# Side-chain replacements in a minibinder against a Sphingomonas DUF3617 protein

The target was a DUF3617 domain-containing protein from Sphingomonas.

Target sequence: MKPRLFLLAAALPLAACSGDIDLTNASIAEVADATASLEKPEAGQWRTDTRVVSFDAGADKTPAAAAIRDQVGDTATTEACLTEEEAGKPLFGDLSTAAGANCRFRRFALKGEQLDAEMACRNASGETLTVSQKGRYSASAVDLTATVRRGGIAAQAGGMVTRIVARRTGDCAEE

Starting binder sequence: MTEEEKKKKIEDEIFKKYMKKYLKARNAKERAETKKEAIKALKKHGIELAKSMDYLFFSLDAAMSV

Co-folded model of the target and the binder:
């Protein structure tokens, strides 16, 4: 005989426990809106290690390409305060304003702390690139691999792999 | 050393210096300021920034945007 199931009241919410986001063909603004309530990197003191893991300049023989190649394998370490103002800014907003770029995510997935995003961008000069970002992204830690590949009508081989490892170490020093 | 070789050497030194600073920048604002400083330094020596270099700065900005 049977089931005595008697408490089903108030079963609210199906709030997604992880807050999963999985967008396809999305603008930067749509991603910013979707991530507005997420646990983004929290204001505070951060230590960030940035390393260019590999760089293929393709046909680019400019001094800037040579300078990037000279940095391959080296770790650039920065300790800095992420202010409340900076932490409150929309995700990726700086790309659309600083470079005059037109970017759109082919996919943006953030499931728990696992980020998997692919973005296609065109700059003001008409050059295109694809950016893949994968790894851990949370309020207190970032460990991402960014892969940038050159694209466009005049296909040129070339790309850059960068690893960004950052961790919140505490509150900012008093100003 | 010819004038052309001297100019190229200065250009290489400027890019080496500012690329290292660029990778150490903590946010997009500092990256933009570093780019402006590099462009200004090149202009002081009569060196114009090639349009292909906008792509390299754009690539770095995209890689470091998280």
């Amino acid at each position: 005989m049977k089931p005595r199931l008697f408490l089903l009241a108030a079963a609210l919410p199906l709030a997604a426990c992880s807050g999963d986001i999985d967008l396809t063909n999305a603008s930067i603004a749509e991603v910013a809106d979707a991530t507005a309530s997420l646990e983004k990197p929290e204001a505070g003191q951060w230590r960030t290690d940035t390393r260019v893991v590999s760089f293929d300049a393709g046909a680019d023989k400019t001094p800037a390409a040579a300078a990037i190649r000279d940095q391959v394998g080296d770790t650039a370490t920065t300790e800095a305060c992420l202010t409340e103002e900076e932490a409150g800014k929309p995700l990726f907003g700086d790309l659309s304003t600083a470079a005059g770029a037109n970017c759109r995510f082919r996919r943006f997935a953030l499931k728990g702390e696992q980020l998997d995003a692919e973005m296609a961008c065109r700059n003001a000069s008409g050059e295109t690139l694809t950016v893949s970002q994968k790894g851990r992204y949370s309020a207190s830690a970032v460990d991402l691999t960014a892969t940038v590949r050159r694209g466009g009508i005049a296909a040129q081989a070339g790309g850059m792999v960068t690893r960004i490892v950052a961790r919140r170490t505490g509150d900012c020093a008093e100003e | 050393m010819t004038e052309e070789e001297k100019k190229k050497k200065i250009e290489d030194e400027i890019f080496k210096k500012y690329m290292k600073k660029y990778l150490k920048a903590r946010n997009a604002k500092e990256r933009a300021e570093t780019k402006k400083e590099a462009i200004k330094a090149l202009k002081k020596h009569g060196i114009e920034l090639a349009k292909s270099m906008d792509y390299l700065f754009f690539s770095l900005d995209a890689a470091m945007s998280v």

All structures and binding changes described here were computed by a model, not measured.

## Round 1: A62→N

Our model estimated that A62→N greatly diminished binding. Binder A62, in helix 3, had made a backbone hydrogen bond to target Q133. The variant could not be placed reliably, so its contacts were unknown, but a polar amide may have been costly to bury near target L95, L129 and V131. The starting design remained the current lead.

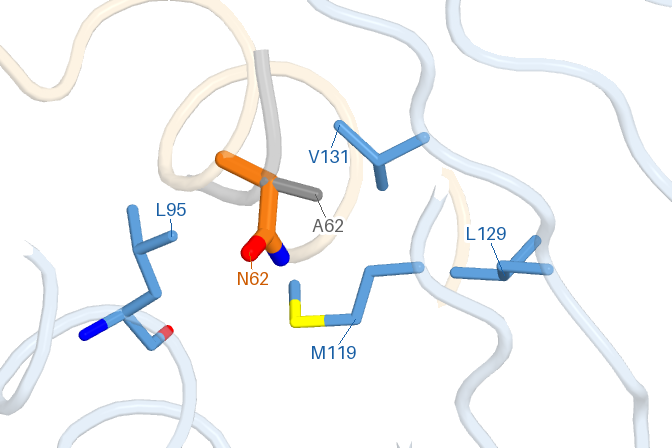
A62→N beside target L95, M119, L129 and V131, with the old side chain in gray, the new one in orange and target residues in blue. Only one of the repeated predictions is pictured each time, with dashes for its possible hydrogen bonds; the text counts only contacts that most of the models share.

## Round 2: F58→I

Introduced into the current lead, F58→I produced a loss in predicted binding and was dropped. From helix 3, the phenylalanine had lain against target A99, A101, C121, R122, N123 and L129. No trustworthy arrangement emerged for the isoleucine variant; its shorter, β-branched side chain perhaps fitted this broad patch poorly.

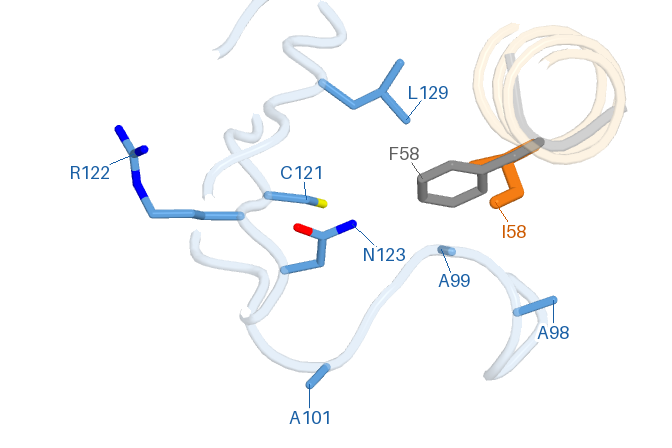
F58→I with target A99, A101, C121, R122, N123 and L129.

## Round 3: L23→K

For the binder in complex with the target, L23→K was predicted to reduce affinity. The leucine, in helix 1, had touched target V52 and Q71. The lysine complex was too uncertain to interpret, although a charge beside a valine would plausibly be unfavorable. Leucine stayed.

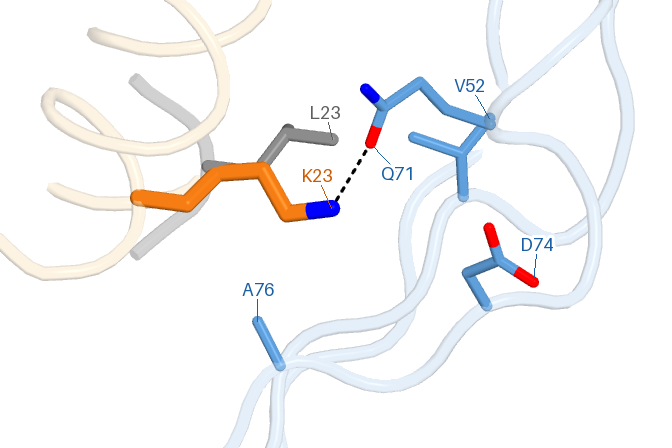
L23→K with target V52, Q71, D74 and A76.

## Round 4: F58→W

The model estimated that F58→W boosted binding. Tryptophan kept most of the phenylalanine's partners, giving up target A99 and reaching E127. Nearby, binder Y55 gained hydrogen bonds to the backbone of target T128 and G151, and binder S59 met target R150, while binder K24, S65 and V66 lost contacts. The benefit may have come from this resettling as much as from the larger ring. The variant became the current lead.

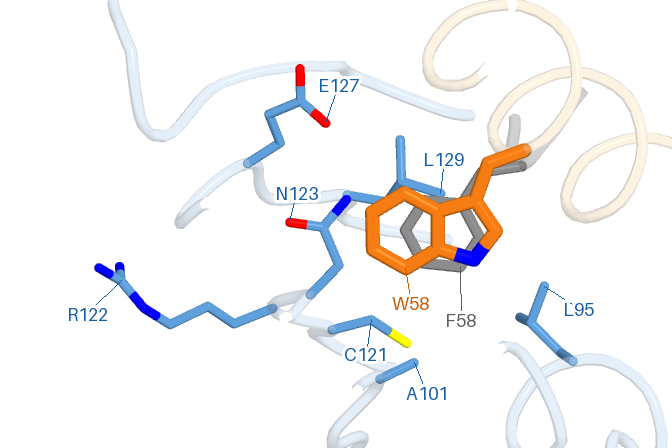
F58→W with target A101, C121, R122, N123, E127 and L129.

## Round 5: L23→K

Placed in the current lead, which now carried W58, L23→K produced a large loss in computed binding. Lysine hydrogen-bonded to target Q71 and touched A76, but gave up the leucine's contact with target V52. The new polar bond apparently could not repay the lost hydrophobic packing and the cost of partly desolvating a charge. The replacement was discarded.

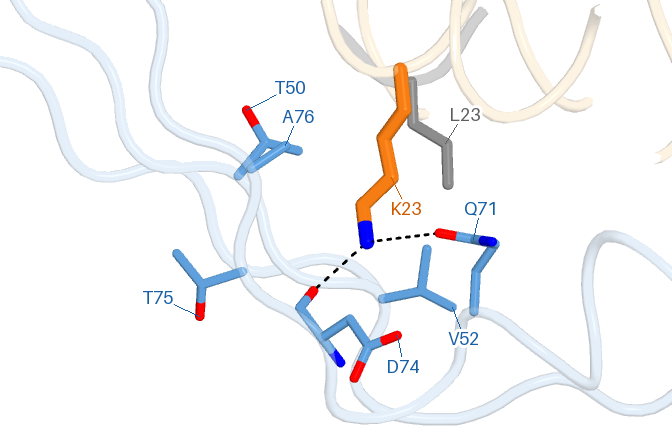
L23→K with target T50, V52, Q71 and A76.

## Round 6: S59→M and L60→I

Together, S59→M and L60→I were predicted to enhance affinity. In helix 3, the small serine had touched target L129 and R150; methionine left L129 but stretched across target F55, V148, R150, G159 and M160. Isoleucine kept the leucine's partners, target I68 and M160, and helix 1 contacts shifted around target P63 and A64. Fuller coverage of nonpolar surface by methionine was a plausible explanation, but neither replacement was tested alone. Both were carried forward.

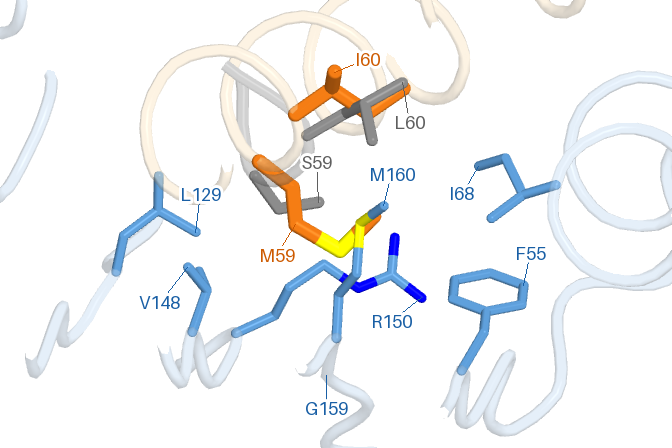
S59→M and L60→I with target F55, I68, V148, R150, G159 and M160.

## Round 7: K51→F and W58→F

Our model estimated that K51→F with W58→F diminished binding. Binder position 51, in helix 3, only grazed target S125 and E127 with either side chain. F58 lost target R122 and picked up L95. Binder D54 gained a hydrogen bond to target S125 but approached the like charge of E127, and binder A62 lost its packing against target L95 and V131. Those indirect changes may have mattered, though neither replacement could be singled out. The current lead was unchanged.

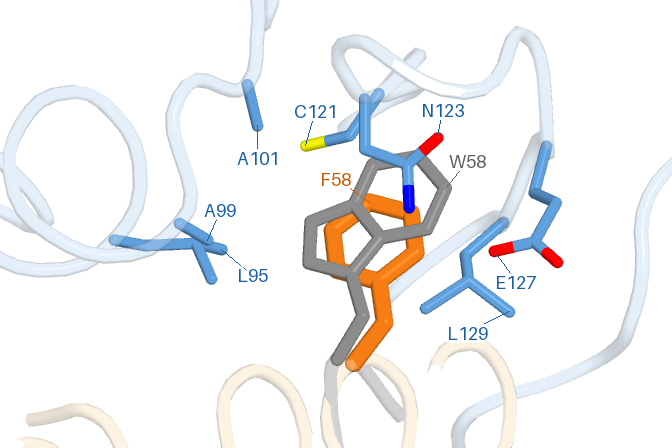
W58→F with target L95, A99, A101, C121, N123, E127 and L129.

## Round 8: F15→E

Introduced into the current lead, F15→E produced a gain in predicted binding. The helix 1 phenylalanine had scarcely reached target A64, whereas glutamate rested against it and hydrogen-bonded to its backbone. A64 lay near the start of a target helix, where free backbone NH groups and the helix dipole generally welcome a carboxylate, a likely reason for the gain. Binder L56 also met target F55 and A65, although binder Y55 and M59 shed some contacts. E15 was kept.

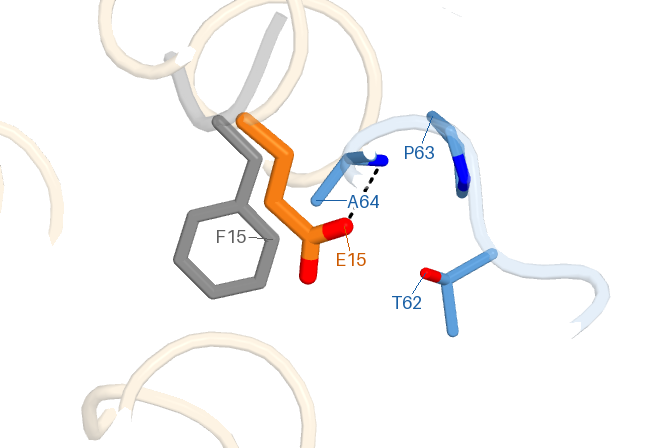
F15→E with target T62, P63 and A64.

## Round 9: L23→I

In the modelled complex, L23→I was essentially affinity-neutral. Isoleucine preserved the leucine's contacts with target I68 and Q71 and added V52, while binder E15 lost its hydrogen bond to target A64. Unlike lysine, another aliphatic residue seemed acceptable here, but it offered no advantage and L23 remained.

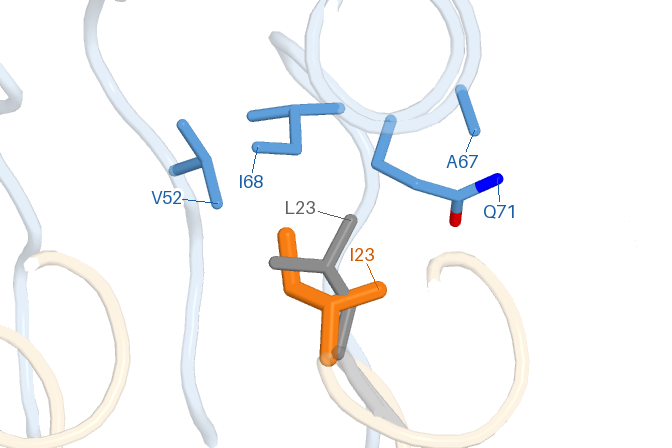
L23→I with target V52, A67, I68 and Q71.

## Round 10: W58→F

The model estimated that W58→F alone left binding about the same. Phenylalanine held on to target A101, C121, R122, N123 and L129 but lost E127 and T128, and binder A28 gained a contact with target D94. Tryptophan's advantage in round 4 therefore seemed to depend on the surrounding sequence, for reasons the contacts did not reveal. W58 stayed.

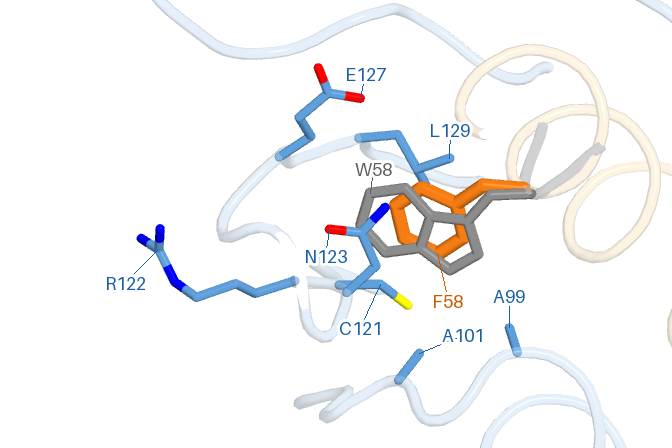
W58→F with target A101, C121, R122, N123, E127 and L129.

## Round 11: L56→D

Made in the current lead, L56→D produced no net change in predicted binding. The helix 3 leucine had nestled among target F55, A64, A65 and I68. Aspartate retained I68, formed a salt bridge with target R150 and hydrogen-bonded to Q156, but sat near the negative charge of target D60. Binder E15 also let go of target A64. The polar gains appeared to offset the losses, and leucine was retained.

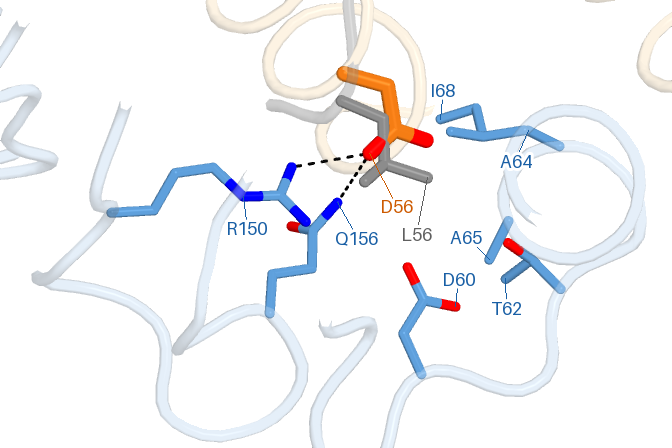
L56→D with target D60, A64, A65, I68, R150 and Q156.

## Round 12: K16→N

For the bound complex, K16→N was computed to be an affinity-neutral change. Both side chains, projecting from helix 1, merely brushed target P63 and A67, and no other contacts changed. The position was probably too peripheral to matter much, and the replacement was not kept.

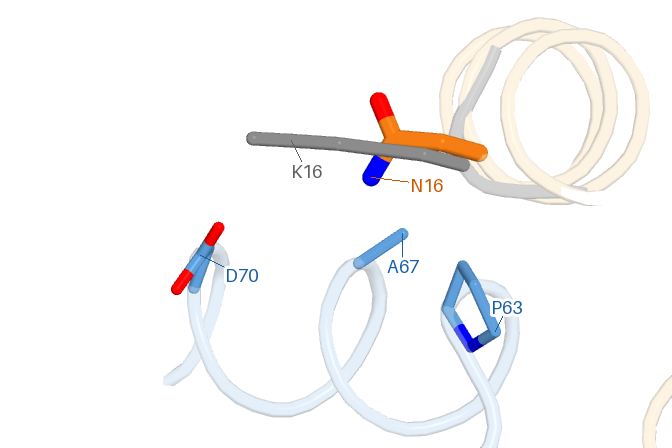
K16→N with target P63, A67 and D70.

## Round 13: A62→F

Our model estimated that A62→F did not appreciably change binding. Alanine had contacted target L95, L129, V131 and V148. The ring lost V148 but reached target F92 and C121, and binder D61 met target L95. This hydrophobic pocket evidently had room for a larger nonpolar group, though the contacts did not explain why filling it brought no benefit. A62 stayed.

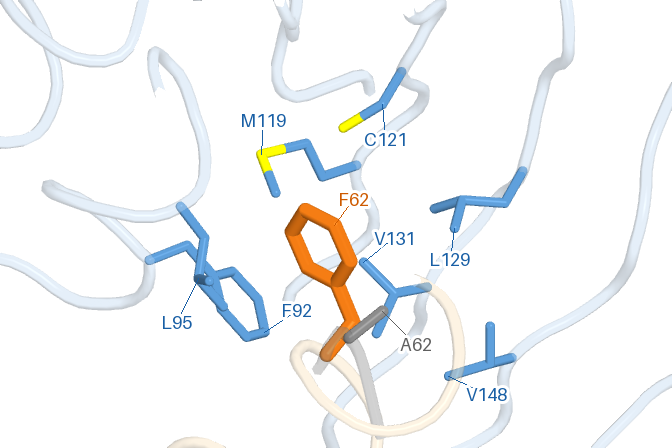
A62→F with target F92, L95, C121, L129, V131 and V148.

## Round 14: S65→L

Introduced into the current lead, S65→L gave neither a clear gain nor a clear loss in computed binding. In the binder's C-terminal loop, serine had made a backbone hydrogen bond to target Q133. Leucine instead leaned on target V142 and I164, while binder V66 lost its own contact with I164. It looked like an even exchange, and serine was retained.

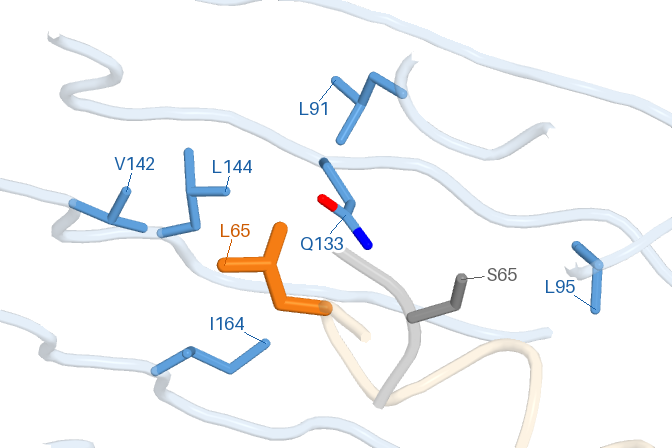
S65→L with target Q133, V142, L144 and I164.

## Round 15: Y55→E and W58→Q

As a pair, Y55→E and W58→Q were predicted to be affinity-neutral. Binder Y55, in helix 3, had lain against target E127 and R150 and hydrogen-bonded to the T128 backbone. Glutamate made a salt bridge with R150 but came close to the similarly charged E127. Glutamine exchanged the tryptophan's broad packing for a hydrogen bond to R150. Binder K51 also paired with target E127, and binder M59 reached target F55 and R150. This network apparently compensated for both rings, but the current lead was kept.

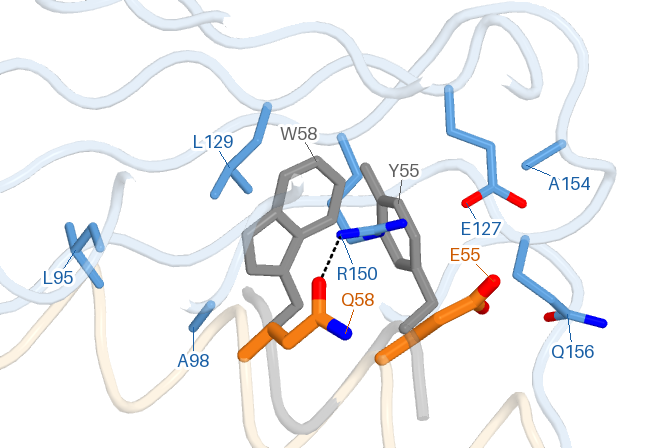
Y55→E and W58→Q with target E127, L129, R150 and Q156.

## Round 16: I60→W and A62→Y

The model estimated that I60→W with A62→Y diminished binding. Tryptophan kept target M160 but traded I68 for V52. Tyrosine retained target L129 and V131, added A98 and C121, lost V148, and hydrogen-bonded to the L95 backbone instead of packing against that residue. Binder E15 lost its hold on target A64. Two bulky side chains so close together may have shifted the binder, although their separate effects were unresolved. Neither was carried forward.

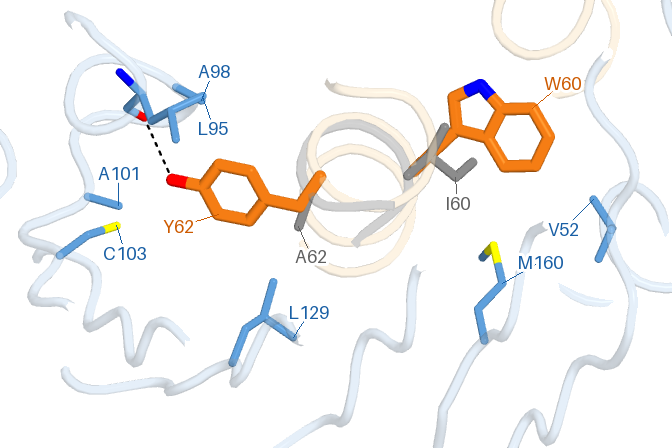
I60→W and A62→Y with target V52, L95, A98, L129 and M160.

## The final design and what the predictions favored

The best design was the current lead from round 8, carrying F15→E, F58→W, S59→M and L60→I. It was predicted to bind far better than the start, and its interface was modelled with confidence.

Final binder sequence: MTEEEKKKKIEDEIEKKYMKKYLKARNAKERAETKKEAIKALKKHGIELAKSMDYLFWMIDAAMSV

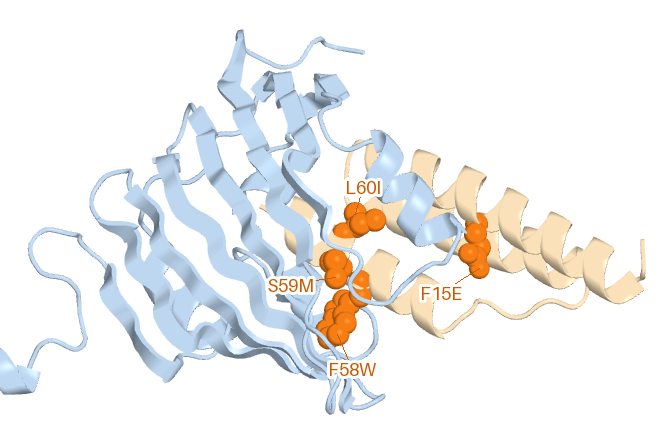
The whole final complex, with the target in pale blue, the binder in pale orange and side chains that differ from the start as orange spheres.

The predictions favored a largely nonpolar face on binder helix 3, which carried most of the interface. An aromatic residue at position 58 covered the target patch around A101, C121 and L129, with tryptophan matching or beating phenylalanine. Methionine at 59 and isoleucine at 60 were favored as a pair, against target V148, M160 and I68. Binder position 62 suited a nonpolar side chain, either alanine or phenylalanine, beside target L95, L129 and V131.

On binder helix 1, the model preferred glutamate at 15, meeting the backbone of target A64, and leucine or isoleucine at 23, against target I68 and Q71. Polar alternatives at binder position 56, or at 55 and 58 together, engaged target R150 but only broke even, as did the replacements at 16 and 65.

The predictions argued against lysine at binder position 23, asparagine at 62 and isoleucine at 58, and against combining F51 with F58 or W60 with Y62.